Minibinder design against a probable D-xylose operon repressor

The target is the probable D-xylose utilization operon transcriptional repressor of Paenarthrobacter nicotinovorans. The site is mostly helical and brings together distant stretches of the chain, mixing nonpolar patches, charged side chains and exposed backbone.

Target sequence, possibly one domain of the protein: MDATSKRLTRTTVASQVRDFIVMEIAQGRLPLGAPVREMEIAAQLGTSQTPVREAFRELAALGLLESRIHVGTRVRQLAEKDLVEAVPIRSALEGIAGRLAANNYHKHAEEVRGSFEAMKEVAEGGDRRVFAAASTTFHRSVVRAAENASLLRAWNALGIEVMTILAMASSDIPLDDAAESHRPIVDALEAGDPELAEHALTHHVAAYLPATAHSNGGVDAAVQAS

The starting binder, with 91 residues and four helices: HIYFHILIAAYQSFRDNPSPKNDIASLKLLLRAVRSLQAEDDGEFEEELASIFRQGERALAAVRAGTFTEADRQRVLDLFEQVILLALKAS

Here is the predicted structure of the unmutated complex.
């Protein structure tokens, strides 16, 4: 009897395996890209492979693990190549989100404005990971304002949080400038201008590309500098 | 769920990069995540989420007042772990 009355779980074996793996990842004992083997987890936890396989499926759906045929399962790791490939897709999705959100903004203004202000506040803390979390929250608020469930599902599948963390790690932009670079998005939404919102989001997201890929695309991503 | 991955990153940041500024930012993010979970909860975790929120508020006040101890830090790490697991269930 090792759980306290403060724990919030009713658990199956599969959910216990899932929780174990999540905490191993969070605590760094399973680093990014590390192989995760069903038989080893089952042996370590004293269970069969069936609940382990179910936990793996759940964690893959959440984007924490990835499986490749004939290679096996690993803690998901996003390389610079993945960022270069995913950013145009994110840019297109968020552009559409901005266009739709501009027509719904009045219903979502508190969430969008609040997340923008939180991002500015977090920037003062100076931790780029925390800033990436705040930035992701802001972008999610815009995608939610689009009121399109299919769009939100597609956006969620991209692993935006990891993508944002990698972009922040590869950039030297001061965090207060990074936060302020989101203001044109808020301004376009408040103006109710779908074309301006689409443009602002498309160009903002495109700025996440590494410098070499960015220069090849000719993108006007200097919104952060303005 | 959007907060799930963010909570893992914030947990690691809070553990690895202590400073008054980062502690404040991390706790604000934790509290925002708890509010989001409260909004999604159908009452199953009402008391637990309220308790976590109050503990996070007290920790934030302690950081701002300069009275935040190592024991407080361990309690906040435990709060992060609890919220990560709750966010996982909500996903």
């Amino acid at each position: 009897m090792d759980a306290t009355s403060k724990r919030l779980t009713r658990t199956t074996v599969a959910s216990q395996v899932r929780d174990f793996i999540v905490m191993e990842i969070a605590q760094g004992r399973l680093p990014l890209g590390a192989p995760v083997r069903e038989m080893e987890i089952a042996a370590q936890l004293g269970t069969s492979q069936t609940p382990v396989r179910e936990a793996f499926r759940e964690l893959a759906a959440l984007g924490l693990l990835e499986s490749r045929i004939h290679v096996g399962t690993r803690v998901r790791q996003l390389a610079e190549k993945d960022l270069v490939e995913a950013v145009p897709i994110r840019s297109a999705l968020e552009g559409i989100a901005g266009r739709l959100a501009a027509n719904n903004y009045h219903k979502h203004a508190e969430e969008v404005r609040g997340s923008f202000e939180a991002m500015k506040e977090v920037a003062e803390g100076g931790d780029r990971r925390v800033f990436a979390a705040a930035s992701t929250t802001f972008h999610r608020s815009v995608v939610r304002a689009a009121e399109n469930a299919s769009l939100l599902r597609a956006w969620n599948a991209l692993g935006i949080e990891v993508m944002t963390i990698l972009a922040m790690a590869s950039s030297d932009i001061p965090l207060d400038d990074a936060a302020e670079s989101h203001r044109p998005i808020v301004d376009a939404l408040e103006a109710g201008d779908p074309e301006l919102a689409e443009h602002a989001l498309t160009h903002h997201v495109a700025a996440y590309l590494p410098a070499t890929a960015h220069s090849n695309g000719g993108v006007d991503a200097a919104v952060q500098a303005s | 769920h959007i907060y799930f991955h963010i909570l893992i990153a914030a947990y690691q940041s809070f553990r690895d990069n202590p400073s008054p500024k980062n502690d404040i930012a991390s706790l604000k993010l934790l509290l925002r995540a708890v509010r989001s979970l409260q909004a999604e909860d159908d009452g199953e975790f009402e008391e637990e989420l309220a308790s976590i929120f109050r503990q996070g508020e007290r920790a934030l006040a302690a950081v701002r007042a300069g009275t935040f101890t190592e024991a407080d830090r361990q309690r906040v790490l435990d709060l992060f772990e609890q919220v990560i697991l709750l966010a996982l269930k909500a996903s």

Every structure here is computed, and every binding outcome is inferred from those structures rather than measured. Each design makes substitutions in the best binder so far, called the working design, and is compared with it.

Our model suggests that phenylalanine 4 to leucine with histidine 5 to glutamine slightly enhances recognition of the target. Leu4 gives up most of the ring's contact with target Val22 and Leu64, while Gln5 keeps the hydrogen bond to the backbone of target Leu62. Gains elsewhere, including a salt bridge from binder Lys28 to target Glu124, may compensate. Both substitutions are kept.

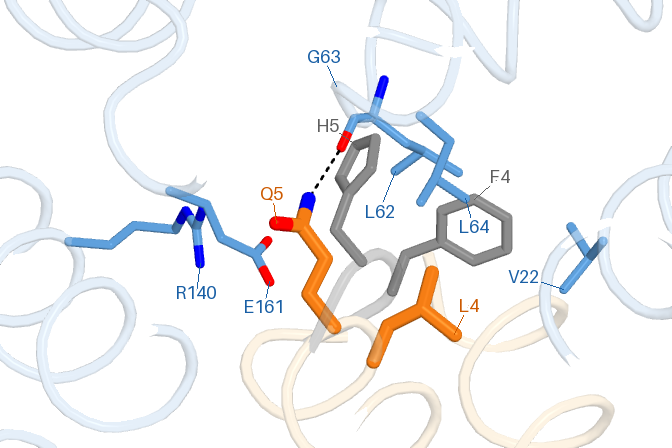
Phenylalanine 4 to leucine and histidine 5 to glutamine near target Val22, Leu62 and Leu64, with old side chains gray, new ones orange and target residues blue. Only one of the repeated predictions is pictured each time, with dashes for its possible hydrogen bonds; some don't hold up in repeat predictions, and the text doesn't count them.

With glutamine 5 to arginine, asparagine 22 to lysine and serine 91 to glutamine, the predicted interaction is weakened. Arg5 forms a salt bridge with target Glu161 but also approaches the positive charge of target Arg140, and binder Asn17 loses its hydrogen bond to target Asp127. Contacts at positions 22 and 91 are unchanged. The set is dropped.

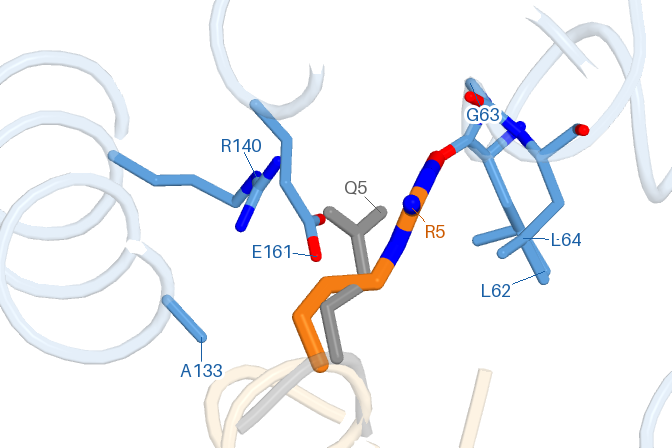
Glutamine 5 to arginine near target Arg140 and Glu161.

For predicted binding, glutamine 5 to histidine, alanine 10 to valine and leucine 29 to phenylalanine are jointly beneficial. The binder shifts, and His5 hydrogen-bonds to the backbone of target Gly63 while lying against Leu64 and Val162. Val10 and Phe29 meet target Val130 and Ala133 respectively, plausibly covering this nonpolar patch better. All three are carried forward.

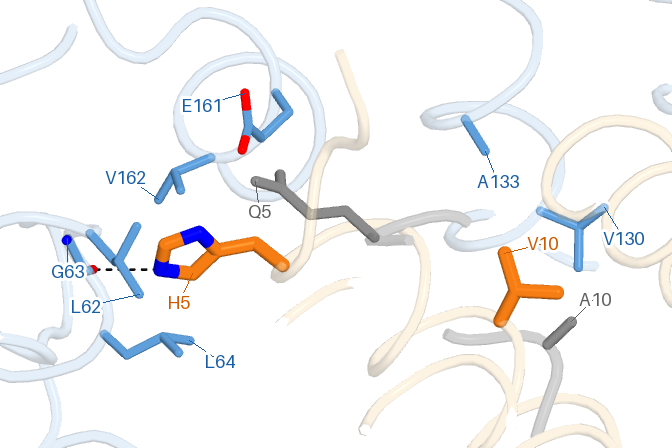
Glutamine 5 to histidine and alanine 10 to valine near target Gly63, Val130 and Val162.

Glutamine 12 to tyrosine with alanine 25 to tryptophan makes predicted binding far weaker. In the working design, Gln12 hydrogen-bonds to the backbone of target Ala26, and Ala25 grazes target Val122 and Val130. Large rings may not fit, but the variant cannot be placed reliably enough to tell. Neither is kept.

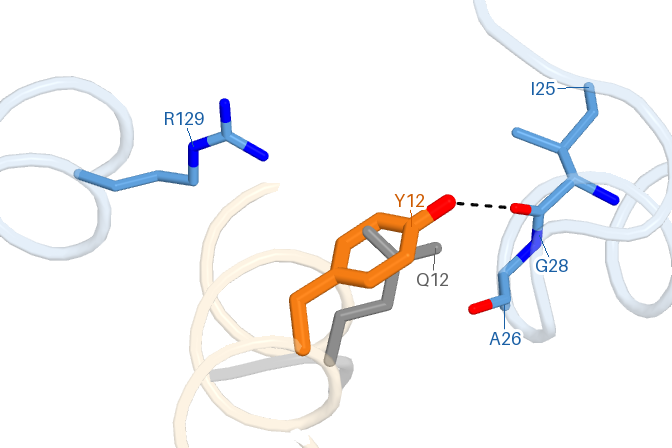
Glutamine 12 to tyrosine near target Ile25 and Ala26.

The computed effect of isoleucine 2 to proline with asparagine 22 to lysine is a large reduction in binding. Pro2 gains contact with target Arg140, and Lys22 rests against target Asp127 as the asparagine does. Binder Asp16 loses its salt bridge to target Arg129, although the contacts hardly explain so large a drop. The pair is discarded.

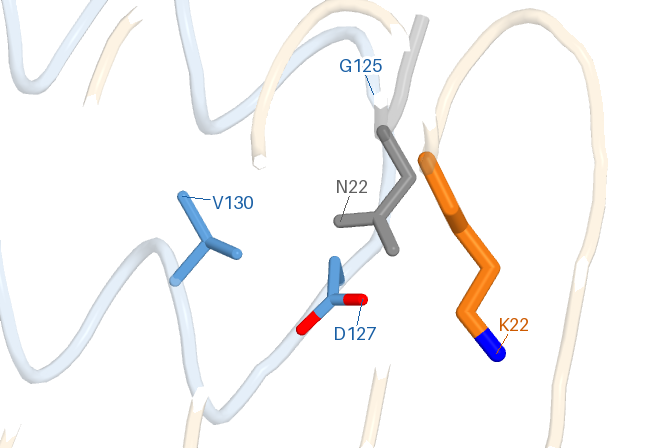
Asparagine 22 to lysine near target Gly125, Asp127 and Val130.

Our model suggests that isoleucine 24 to histidine has little effect on recognition. The isoleucine has no lasting target contact and the histidine only brushes target Glu121, as befits a position on the rim. The working design is unchanged.

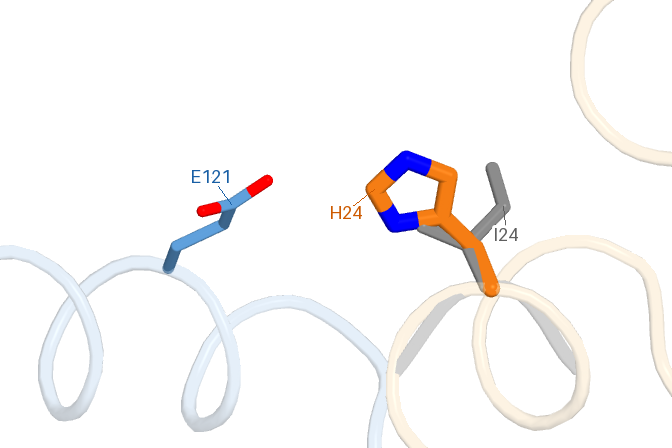
Isoleucine 24 to histidine beside target Glu121.

With alanine 9 to aspartate and asparagine 17 to leucine, the predicted interaction is roughly preserved. Asp9 stays against target Arg129, without forming a salt bridge, and also reaches target Ile165. Leu17 replaces the hydrogen bond to target Asp127 with simple contact. Neither substitution is adopted.

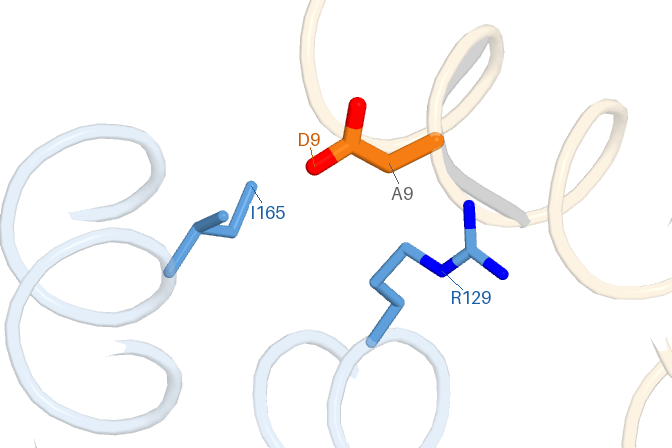
Alanine 9 to aspartate near target Arg129 and Ile165.

As far as modelled binding goes, tyrosine 3 to histidine with alanine 9 to tryptophan is about neutral. His3 retains the hydrogen bond to target Arg140, and Trp9 spreads onto target Ala132, Thr164, Ala167 and Met168. Binder Ile6 comes away from target Glu161 and Ile165, perhaps cancelling that gain. The working design stands.

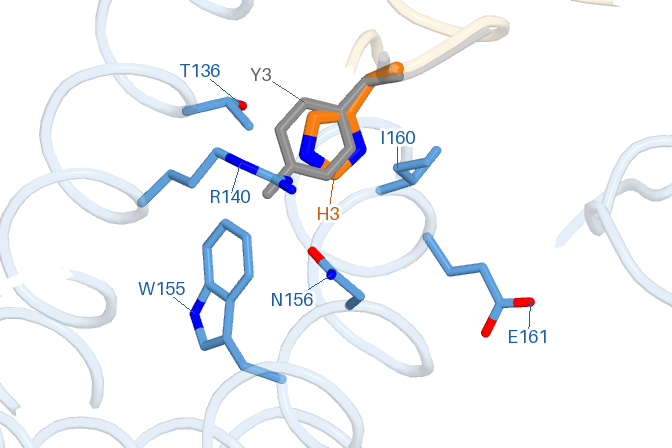
Tyrosine 3 to histidine near target Arg140, Ile160 and Glu161.

Asparagine 22 to lysine, on its own, makes predicted binding far weaker. The side chain moves from target Asp127 to Gly125, the binder shifts, and its His5 loses the hydrogen bond to target Gly63. A positive charge near aspartate looks attractive, but this target loop seems to suit a short amide better. Lys22 may therefore also have hurt the earlier designs containing it. Asn22 stays.

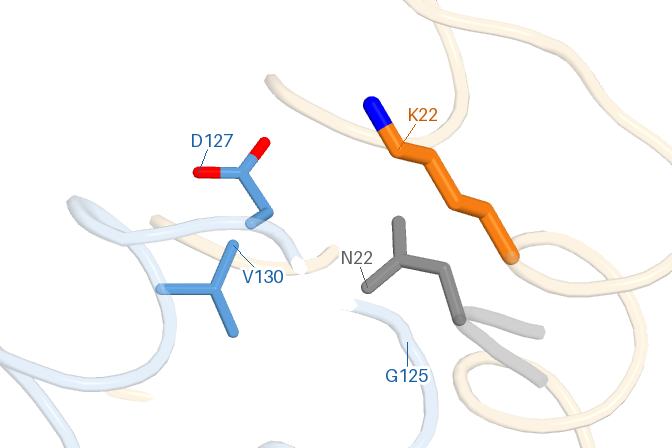
Asparagine 22 to lysine beside target Gly125 and Asp127.

The expected effect of asparagine 17 to tryptophan with alanine 25 to tryptophan is a large reduction in binding. Position 17 loses its hydrogen bond to target Asp127, and the binder moves so that Trp25 meets target Ala133 and Glu161. Both designs with Trp25 fare badly, which suggests crowding, though neither isolates it. The pair is dropped.

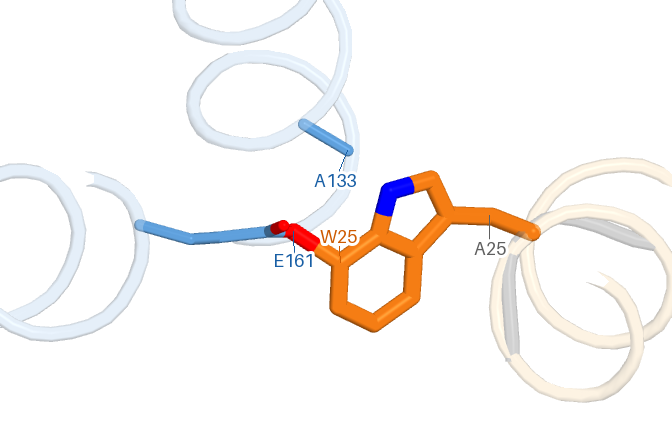
Alanine 25 to tryptophan near target Ala133 and Glu161, with the old binder superimposed on the new pose.

Our model suggests that isoleucine 6 to threonine enhances recognition. Thr6 gives up contact with target Ala132 and Ile165, keeps Ala133 and adds a hydrogen bond to Glu161. Threonine is branched like isoleucine, but its smaller size and hydroxyl probably suit the neighbouring carboxylate better. Binder His5 also switches its backbone partner from target Gly63 to Leu62. Thr6 joins the working design.

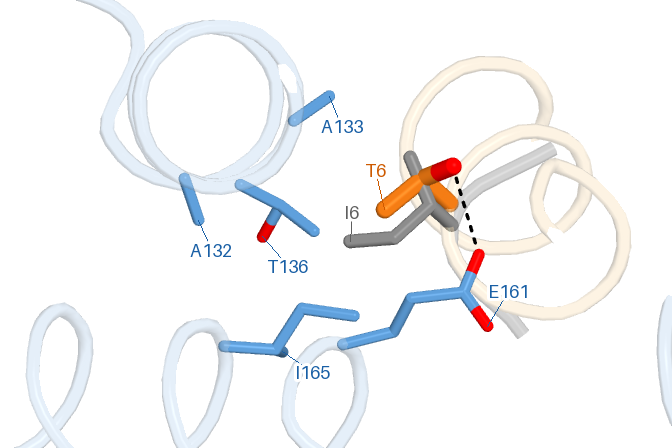
Isoleucine 6 to threonine near target Ala133, Glu161 and Ile165.

With glutamine 38 to glutamate and glutamate 48 to arginine, the predicted interaction is slightly strengthened. Neither position holds a target contact before or after, so the cause is unclear, although binder Arg32 now reaches target Thr137. Both are kept.

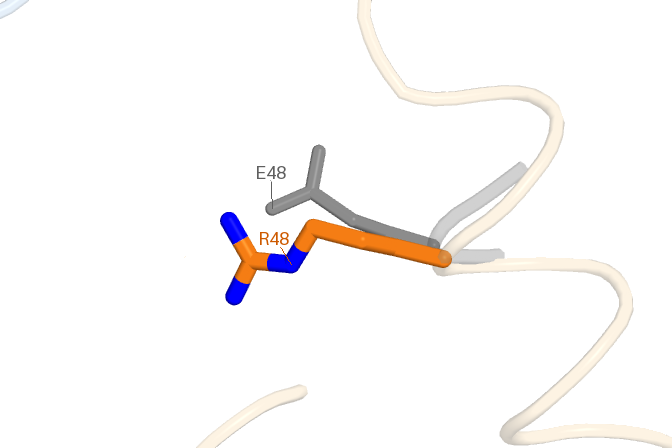
Glutamate 48 to arginine, with no target residue close enough to draw.

For modelled binding, threonine 6 to isoleucine is detrimental. Ile6 regains target Ile165, but binder His5 returns to target Gly63 and binder Asn17 loses its hydrogen bond to target Asp127. The bond from Thr6 to target Glu161 is absent in this working design, so threonine's advantage may owe something to size as well. Thr6 stays.

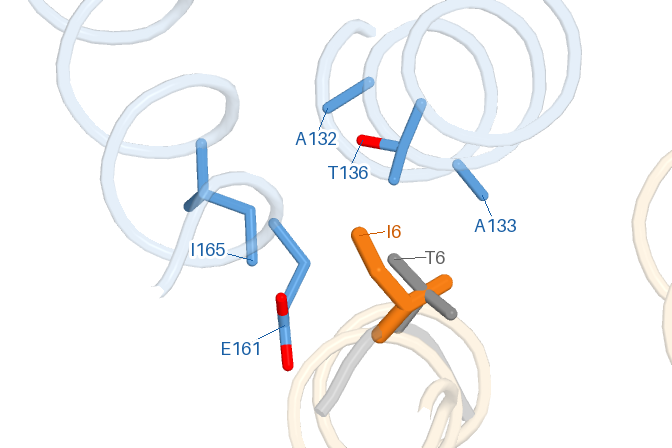
Threonine 6 to isoleucine near target Ala133, Glu161 and Ile165.

Glutamate 81 to isoleucine, leucine 85 to tyrosine and lysine 89 to glutamine together make predicted binding weaker. Gln89 removes a positive charge near target Arg18, and Tyr85 keeps the leucine's contacts with target Asp19 and Met23. However, Ile81 cannot make the glutamate's hydrogen bond to target Gln27, and the binder shifts, which may outweigh any relief from repulsion. None is kept.

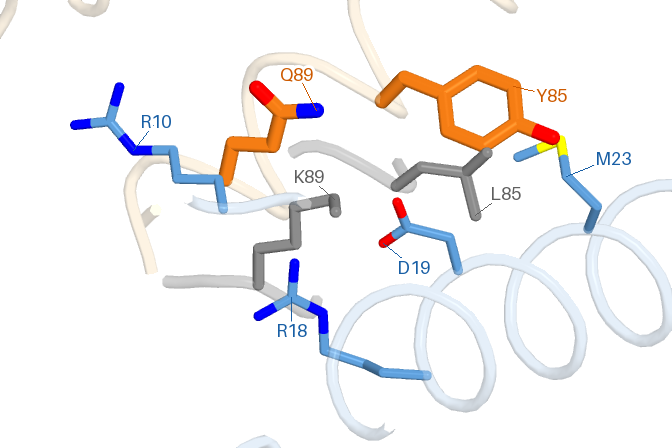
Leucine 85 to tyrosine and lysine 89 to glutamine near target Arg10, Arg18, Asp19 and Met23.

The computed effect of isoleucine 2 to proline, aspartate 16 to glutamate and asparagine 17 to aspartate is a large reduction in binding. In a shifted complex, Glu16 preserves the salt bridge to target Arg129, but Pro2 lacks the isoleucine's backbone hydrogen bond to target Arg140. Asp17 turns a hydrogen bond with target Asp127 into a probable repulsion. The set is discarded.

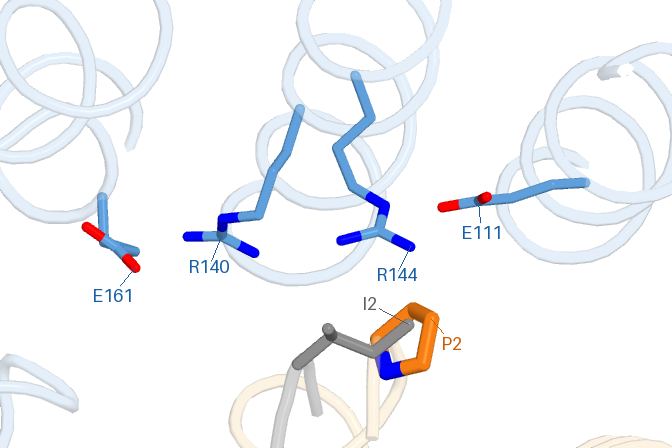
Isoleucine 2 to proline near target Glu111 and Arg140.

Our model suggests that asparagine 17 to alanine with serine 26 to tryptophan greatly hinders recognition. Ala17 loses hold of target Asp127. Where the serine only skims target Val130, Trp26 presses against it and against Val122, Gly125 and Asp127. That bulk may displace the binder, whose His5 leaves target Gly63, Leu64 and Val162. Neither is adopted.

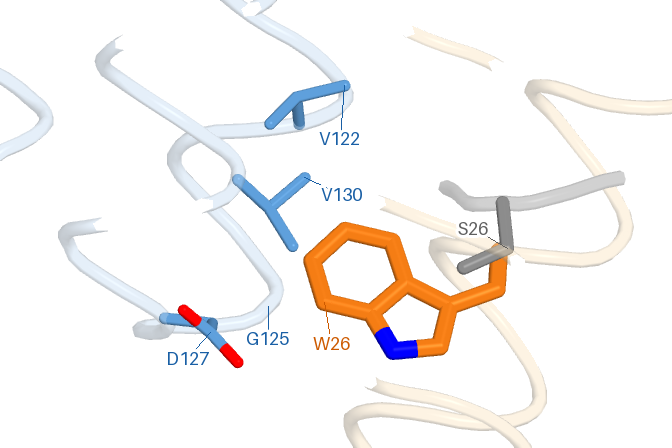
Serine 26 to tryptophan near target Val122, Gly125, Asp127 and Val130.

With alanine 33 to valine, alanine 39 to arginine and phenylalanine 45 to aspartate, the predicted interaction is slightly strengthened. None of these positions engages the target steadily in either form, so the effect is presumably indirect. Binder Thr6 now hydrogen-bonds to target Glu161 through both its side chain and its backbone. All three are kept.

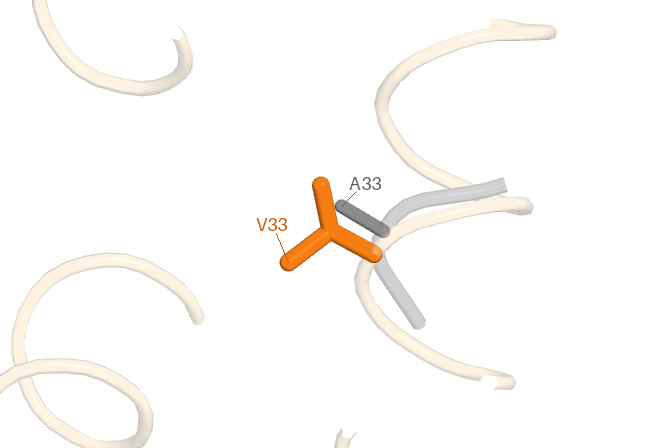
Alanine 33 to valine, with no target residue close enough to draw.

This last design is the best overall, with a confidently modelled interface and far better predicted binding than the start. It differs from the start by Leu4, Thr6, Val10, Phe29, Val33, Glu38, Arg39, Asp45 and Arg48.

Final sequence: HIYLHTLIAVYQSFRDNPSPKNDIASLKFLLRVVRSLEREDDGEDEERLASIFRQGERALAAVRAGTFTEADRQRVLDLFEQVILLALKAS

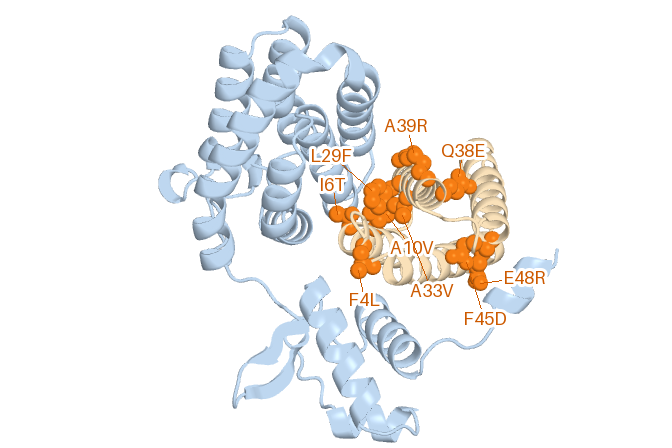
The final complex, with the target pale blue, the binder pale orange and side chains that differ from the start as orange spheres.

The predictions favor an interface carried by the binder's first helix. The clearest preference is for small, polar threonine over isoleucine at position 6, beside target Glu161. His5 and Gln12 supply hydrogen bonds to target backbone, while nonpolar Val10 and, from the second helix, Phe29 cover target Val130 and Ala133, though none of these is tested alone. Neutral polar Ser13, Asn17 and Asn22 face target Asp127, and Asp16 and Lys28 complement target Arg129 and Glu121. On the fourth helix, Glu81 hydrogen-bonds to target Gln27, and aliphatic Ile84, Leu85 and Leu88 cover the patch around target Val22 and Met23.

The predictions most clearly disfavor lysine at binder position 22. Combined substitutions also argue, less directly, against large rings at 12, 25 and 26, proline at 2 and a negative charge at 17. Extra bulk that adds local contact while displacing the first helix is expected to weaken binding.